Designing a nanobody against a Bacillota PilT domain protein

The target is a PilT protein domain protein from Bacillota, and the sequence here may be just one domain of it. The site is a mostly helical surface with adjoining loops, mixing hydrophobic, polar and charged side chains.

Target sequence: MKILIDTNIILDVLLNRRPFVEKSARLFELAEKEKLEAFITSNSVTDIVYILRKAYRMEEIRNYLLIMFGFIKILNVAANDVVSALKMDVKDFEDAIIMQCAKQNGMDIIVSRNKKDFAGSPVKCLTVDEWYNEYCSNY

Starting nanobody (VHH): EVQLVESGGGLVQAGGSLRLSCVASGIEKLSLFLAWYRQPPGNERDWVATIMFSRPQQADSVKGRFTVSRDNAKNTLYLQMNSLEPEDTATYYCWDILKRIWGQGTLVTVSS

The structures and binding effects below are all model predictions, so experiments could tell a different story. Residues are numbered sequentially along each chain, without an antibody numbering scheme. Every edit is in the binder, and each variant is built on and compared with the template, meaning the best design so far.

1. Lys29 to Ser shortens a CDR1 side chain that has no lasting contact with the target. Predicted binding is essentially unchanged, and the starting design remains the template. Serine also stays out of the interface, which probably explains why the lost charge matters so little.

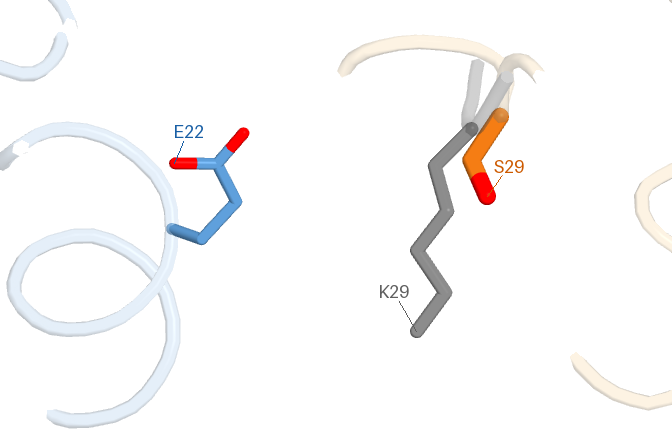
Lys29 to Ser with target Glu22, showing the old side chain in gray, the new one in orange and the target in blue. Here and below, any dashes link polar atoms that lie close in one sampled model; the text follows the consensus of the predictions, so the two can differ.

2. Leu98 to Phe puts a ring in CDR3, where leucine rests against target Val13 and Leu14. The result is a large predicted loss. Phenylalanine keeps those neighbors and reaches target Asn16, but binder Glu28 loses its salt bridge to target Arg18, and binder Phe33 leaves target Tyr64. The ring may be too bulky to fit without disturbing nearby loops.

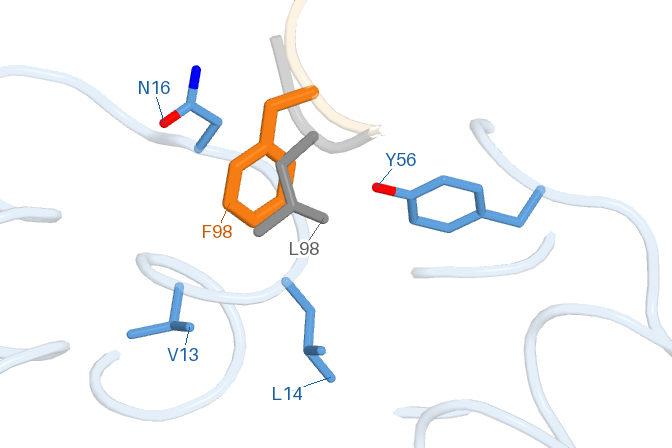
Leu98 to Phe among target Val13, Leu14, Asn16 and Tyr56.

3. Leu32 to Asp places an acid in CDR1, where leucine touches target Ala25 and Glu29. Predicted binding is improved, and this becomes the template. The local contacts do not explain it, since aspartate sits near the like charge of target Glu29. The gain may come from a shift of the whole binder: its Phe33 trades target Leu14 and Tyr64 for Val13 and Phe28, and its framework Tyr37 hydrogen bonds to target Glu60.

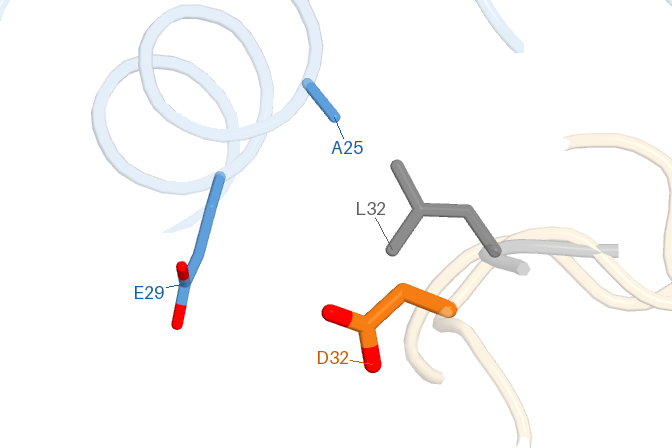
Leu32 to Asp beside target Ala25 and Glu29.

4. Arg55 to Leu removes a charge from CDR2. The arginine lies against target Glu32, Ile67 and Phe71, forming a salt bridge with that glutamate and a hydrogen bond to the backbone of target Gly70. Predicted binding is sharply reduced. Leucine still touches target Glu32 and Phe71 but can make neither polar interaction, suggesting that nonpolar contact alone is insufficient here.

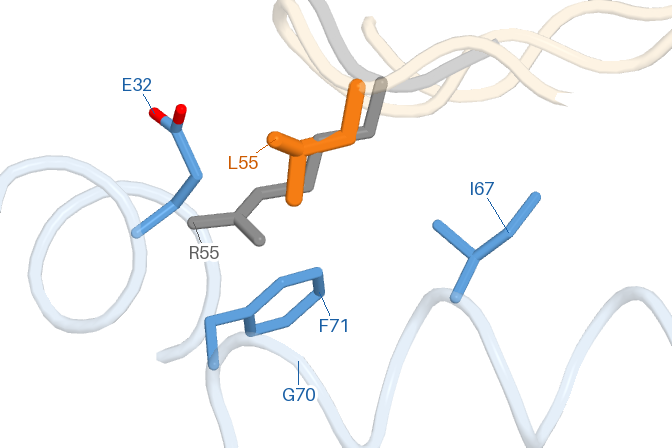
Arg55 to Leu with target Glu32, Ile67, Gly70 and Phe71.

5. Arg55 to Pro replaces the same salt-bridging arginine with a residue that constrains the backbone. The predicted loss is large, and the binder can no longer be placed reliably on the target. There are no new contacts to interpret, but proline lacks arginine's charge and reach and may also distort CDR2.

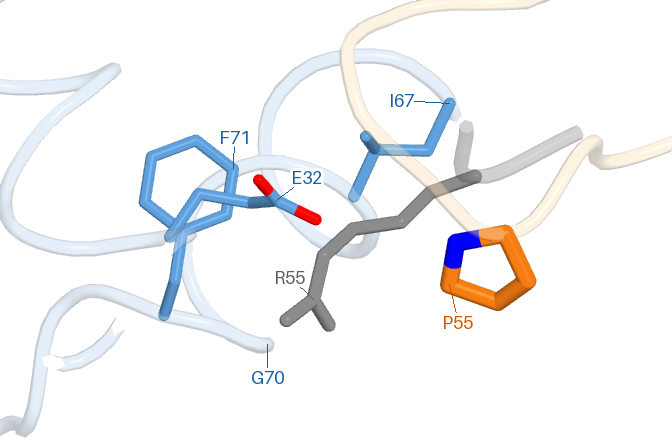
Arg55 to Pro with target Glu32, Ile67, Gly70 and Phe71.

6. Phe53 to Tyr, Arg55 to Gln and Leu98 to Gly come together. In the template, Phe53 sits among target Phe28, Glu29, Glu32 and Phe71, Arg55 pairs with target Glu32, and Leu98 meets target Val13, Val21 and Ala25. Predicted binding is greatly reduced. Tyrosine keeps the ring's contacts and adds hydrogen bonds to the target backbone, glutamine replaces the salt bridge with a hydrogen bond, and glycine makes little contact. Losing Arg55 is a plausible cause given the earlier edits there, though the effects cannot be separated.

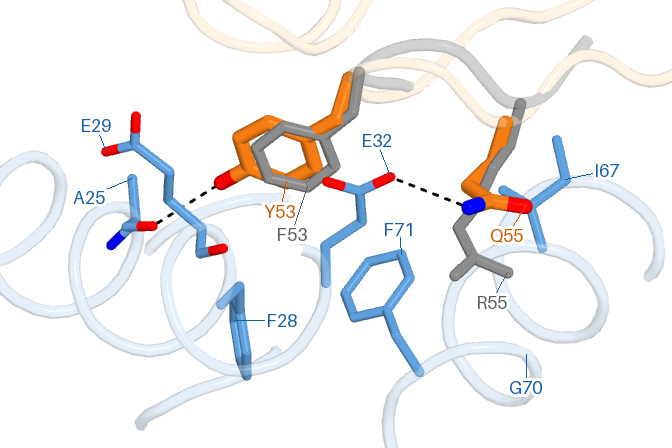
Phe53 to Tyr and Arg55 to Gln near target Phe28, Glu29, Glu32 and Phe71.

7. Leu98 to Ser trims the residue that touches target Val13, Val21 and Ala25 and makes a backbone hydrogen bond to target Asn16. This brings a predicted gain and is carried forward. Serine retains only the contact with target Val13, but binder Thr50 and Trp95 gain hydrogen bonds to target Asn63 and Tyr64, respectively. A smaller residue may let the rest of the binder settle more favorably.

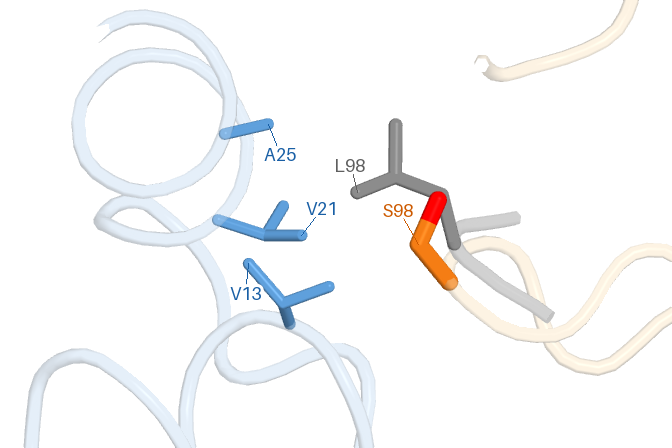
Leu98 to Ser facing target Val13, Val21 and Ala25.

8. Arg100 to Gly removes a CDR3 side chain that lies along target Leu15 and Asn16 and hydrogen bonds to the target's Tyr56 and Leu14 backbone. Predicted binding stays about level, so the template keeps arginine. Glycine only grazes target Asn16. However, binder Asp46 gains a salt bridge to target Arg57 and binder Trp47 meets target Glu60, so framework contacts may offset what is lost.

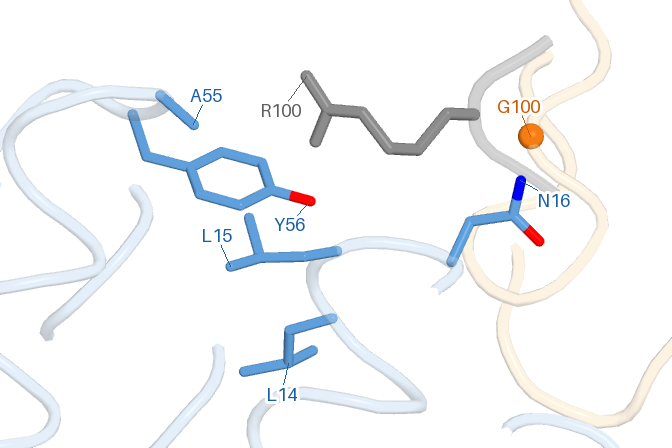
Arg100 to Gly near target Leu14, Leu15, Asn16 and Tyr56.

9. This variant combines Ala35 to Glu, Phe53 to Met and Ser98 to Lys. Ala35 hardly reaches target Tyr64, Phe53 contacts the patch around target Phe28 and Phe71, and Ser98 touches target Val13. A large predicted loss follows, with no dependable bound arrangement. Removing the ring or introducing either charged side chain near hydrophobic surface could be responsible.

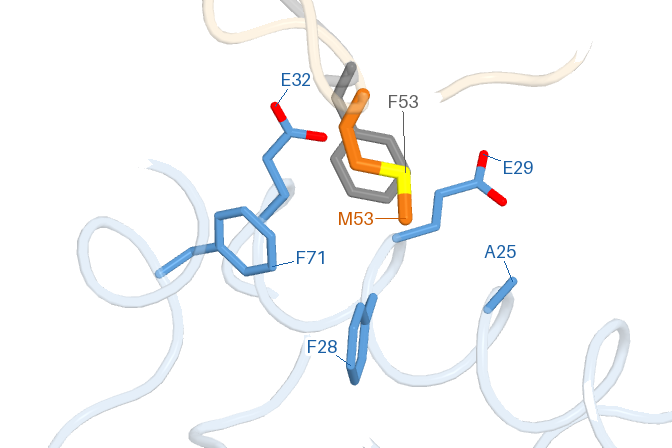
Phe53 to Met with target Phe28, Glu29, Glu32 and Phe71.

10. Gln57 to Arg, Ser98 to Val and Arg100 to Gly alter CDR2 and CDR3. Gln57 touches target Ile67, Ser98 touches target Val13, and Arg100 reaches target Leu14 through Asn16 as well as Tyr56. Predicted binding is improved, and all three edits enter the template. The binder's new Arg57 hydrogen bonds to target Asn63 and extends along Leu66 and Ile67. Val98 meets target Val21 and Ala25 while its backbone hydrogen bonds to target Asn16 and Arg18, which Gly100 only brushes. Since the glycine edit is neutral alone, the gain probably involves one or both of the others.

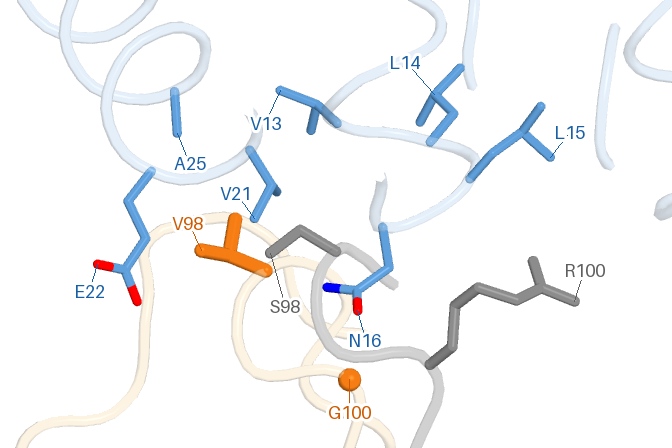
Ser98 to Val and Arg100 to Gly near target Val13, Asn16, Val21 and Ala25.

11. Thr50 to Tyr enlarges a CDR2 residue that sits against target Tyr64 and Ile67 and hydrogen bonds to the former. Predicted binding is reduced. The new tyrosine hydrogen bonds to target Glu60, but binder Tyr37 and Trp47 lose interactions with target Tyr64. The ring seems to crowd an area where threonine fits comfortably.

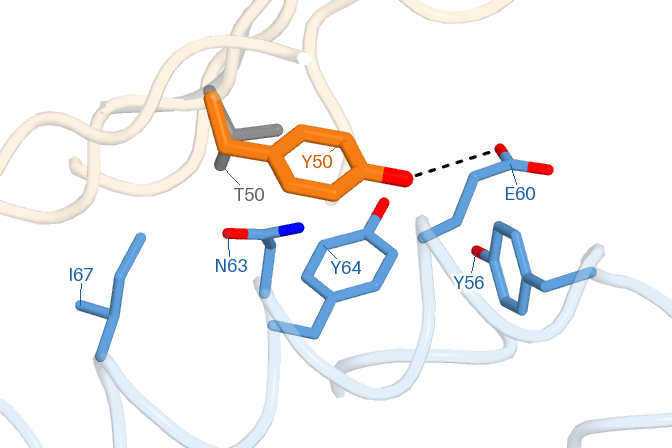
Thr50 to Tyr among target Glu60, Asn63, Tyr64 and Ile67.

12. Met52 to Ile introduces branching where methionine lies across target Tyr64, Ile67 and Met68. Although the edit looks conservative, the predicted loss is large. Isoleucine keeps target Ile67 and Met68 but exchanges Tyr64 for Phe71. Methionine's flexible, unbranched chain probably follows this surface better.

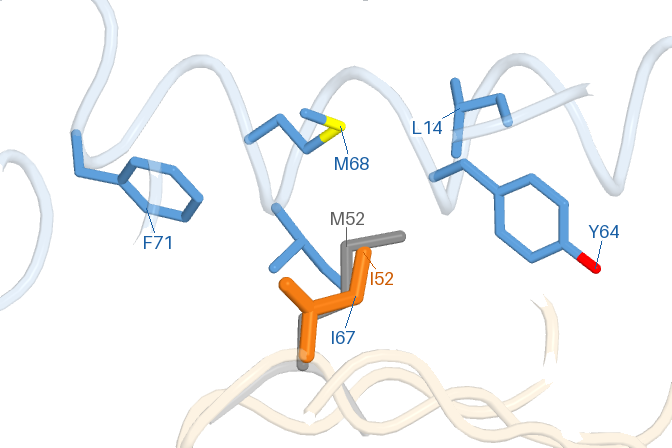
Met52 to Ile against target Tyr64, Ile67, Met68 and Phe71.

13. Phe33 to Trp expands the CDR1 ring that contacts target Val13, Ala25 and Phe28. Predicted binding is strongly reduced. Tryptophan reaches target Leu14 in place of Ala25, while binder Phe53 loses target Phe28 and binder Arg55 loses its hydrogen bond to target Gly70. The extra bulk may push CDR2 out of position.

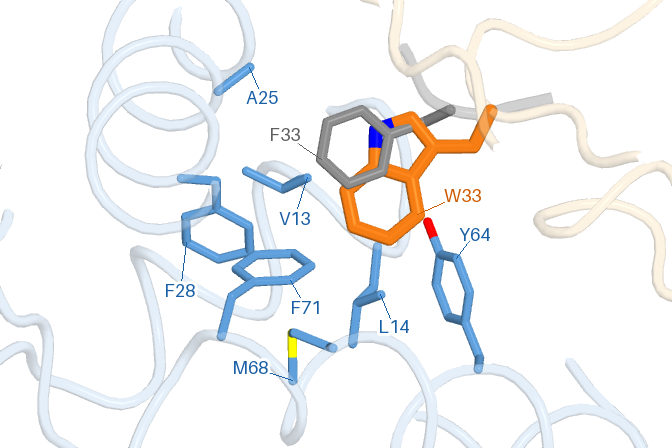
Phe33 to Trp among target Val13, Leu14, Ala25 and Phe28.

14. Asp32 to Asn, Phe33 to Ser and Arg57 to Gly are made together. The aspartate lies near target Glu29, the ring meets target Val13, Ala25 and Phe28, and the arginine spans target Asn63, Leu66 and Ile67. The combination gives a predicted loss. Asparagine removes the like-charge pairing, but serine has no stable contact and glycine scarcely reaches the target. The lost packing probably outweighs any electrostatic relief, though no single edit can be blamed.

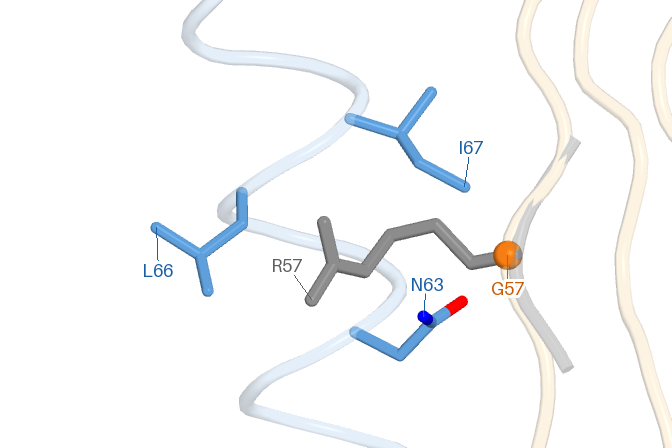
Binder Arg57 to Gly beside target Asn63, Leu66 and Ile67.

15. Phe53 to Ser takes away the ring nestled among target Phe28, Glu29, Glu32 and Phe71. Predicted binding is severely reduced, and the binder's placement becomes uncertain. Because this edit is made alone, it suggests that the ring is an anchor for which a small polar residue cannot substitute.

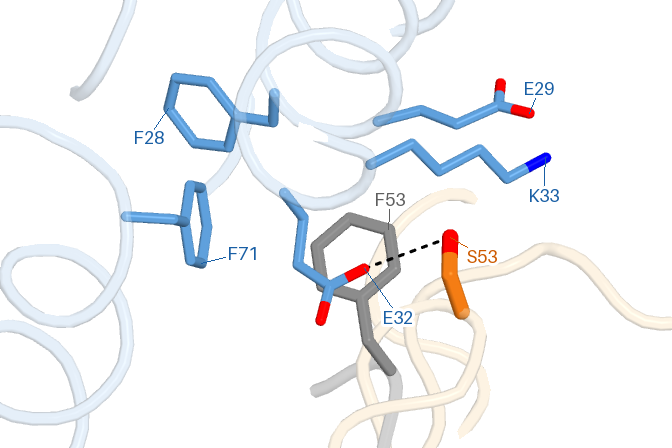
Phe53 to Ser with target Phe28, Glu29, Glu32 and Phe71.

16. Ile97 to Leu reshapes a CDR3 residue that touches target Tyr64 and hydrogen bonds through its backbone to target Asn16. There is no clear predicted gain or loss, so isoleucine stays. Leucine preserves the backbone bond and leans on target Leu14 instead, apparently an even exchange of hydrophobic contacts.

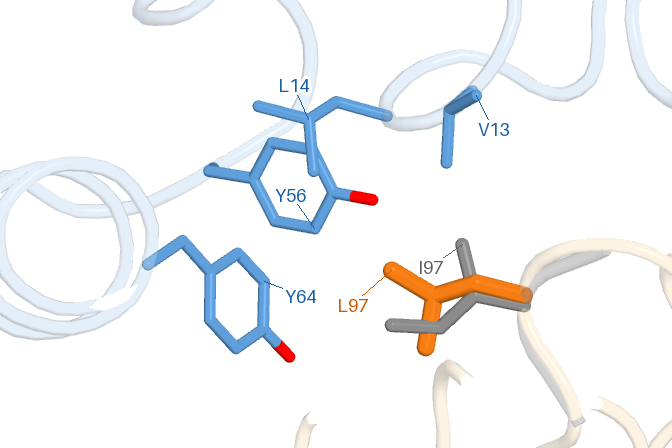
Ile97 to Leu near target Val13, Leu14, Tyr56 and Tyr64.

17. Glu28 to Gly accompanies Met52 to Ile and Val98 to Leu. Binder Glu28 has no persistent partner, Met52 covers target Tyr64, Ile67 and Met68, and Val98 touches target Val21 and Ala25 with backbone bonds to Asn16 and Arg18. Predicted binding is reduced. Glycine stays clear of the target, isoleucine loses target Tyr64 and Met68, and leucine adds target Val13 but gives up the backbone bonds. The isoleucine likely contributes, although the contacts do not explain why the loss is smaller than with that edit alone.

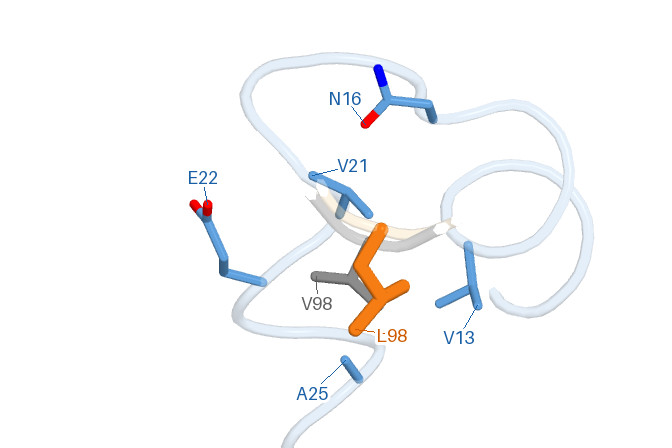
Val98 to Leu near target Val13, Asn16, Val21 and Ala25.

18. Pro56 to Ser loosens the CDR2 backbone at a position with no consistent target contact. Predicted binding is about the same, and the template keeps proline. Serine just skims target Ile67, and neighboring contacts rearrange modestly, suggesting that the loop does not depend on this proline's rigidity.

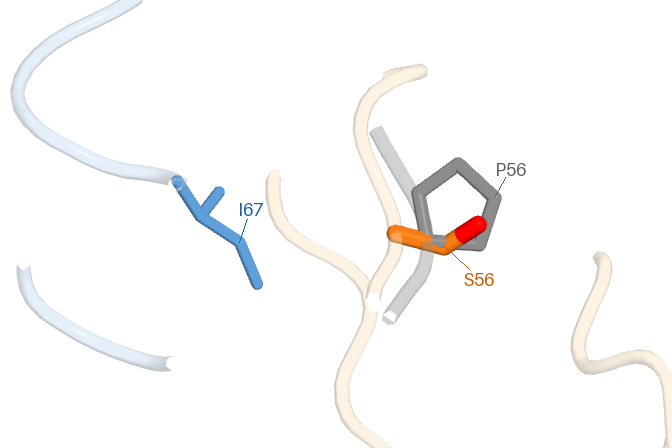
Pro56 to Ser beside target Ile67.

The best design overall is variant 10, whose predicted binding is greatly improved over the start and whose interface is modelled with confidence. It carries Leu32 to Asp, Gln57 to Arg, Leu98 to Val (by way of serine) and Arg100 to Gly.

Final sequence: EVQLVESGGGLVQAGGSLRLSCVASGIEKLSDFLAWYRQPPGNERDWVATIMFSRPRQADSVKGRFTVSRDNAKNTLYLQMNSLEPEDTATYYCWDIVKGIWGQGTLVTVSS

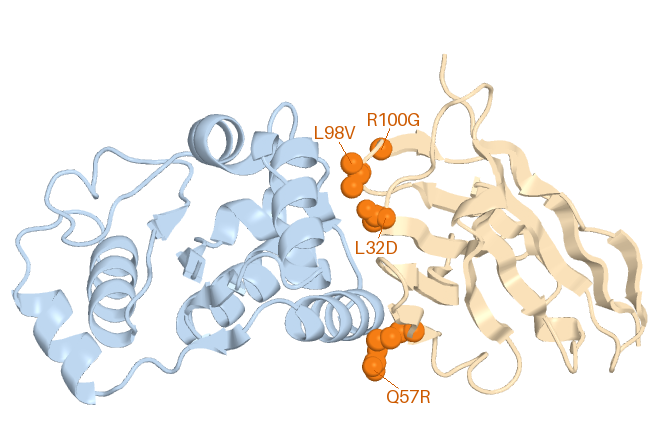
The final complex, with the target in pale blue, the binder in pale orange and side chains that differ from the start as orange spheres.

For this target, the predictions favor a hydrophobic center with closely matched shapes. That means phenylalanine at binder position 33 against target Val13, Ala25 and Phe28, flexible methionine at 52 across target Tyr64, Ile67 and Met68, and phenylalanine at 53 against target Phe28 and Phe71. Beside this center they favor arginines that combine packing with polar bonds: binder Arg55 to target Glu32 and Gly70 and, on evidence from combined edits only, binder Arg57 to target Asn63.

In CDR3, the preference is for a compact residue at 98, such as valine or serine, and the best design uses this loop's backbone to bond with target Asn16 and Arg18. A small threonine at binder position 50 appears to leave room for framework Tyr37 and Trp47 to reach target Tyr64. Binder positions 29, 56, 97 and 100 tolerate the edits tried. The predictions argue against adding larger rings at 33, 50 or 98, branching at 52, removing the ring at 53, or giving up the arginine at 55.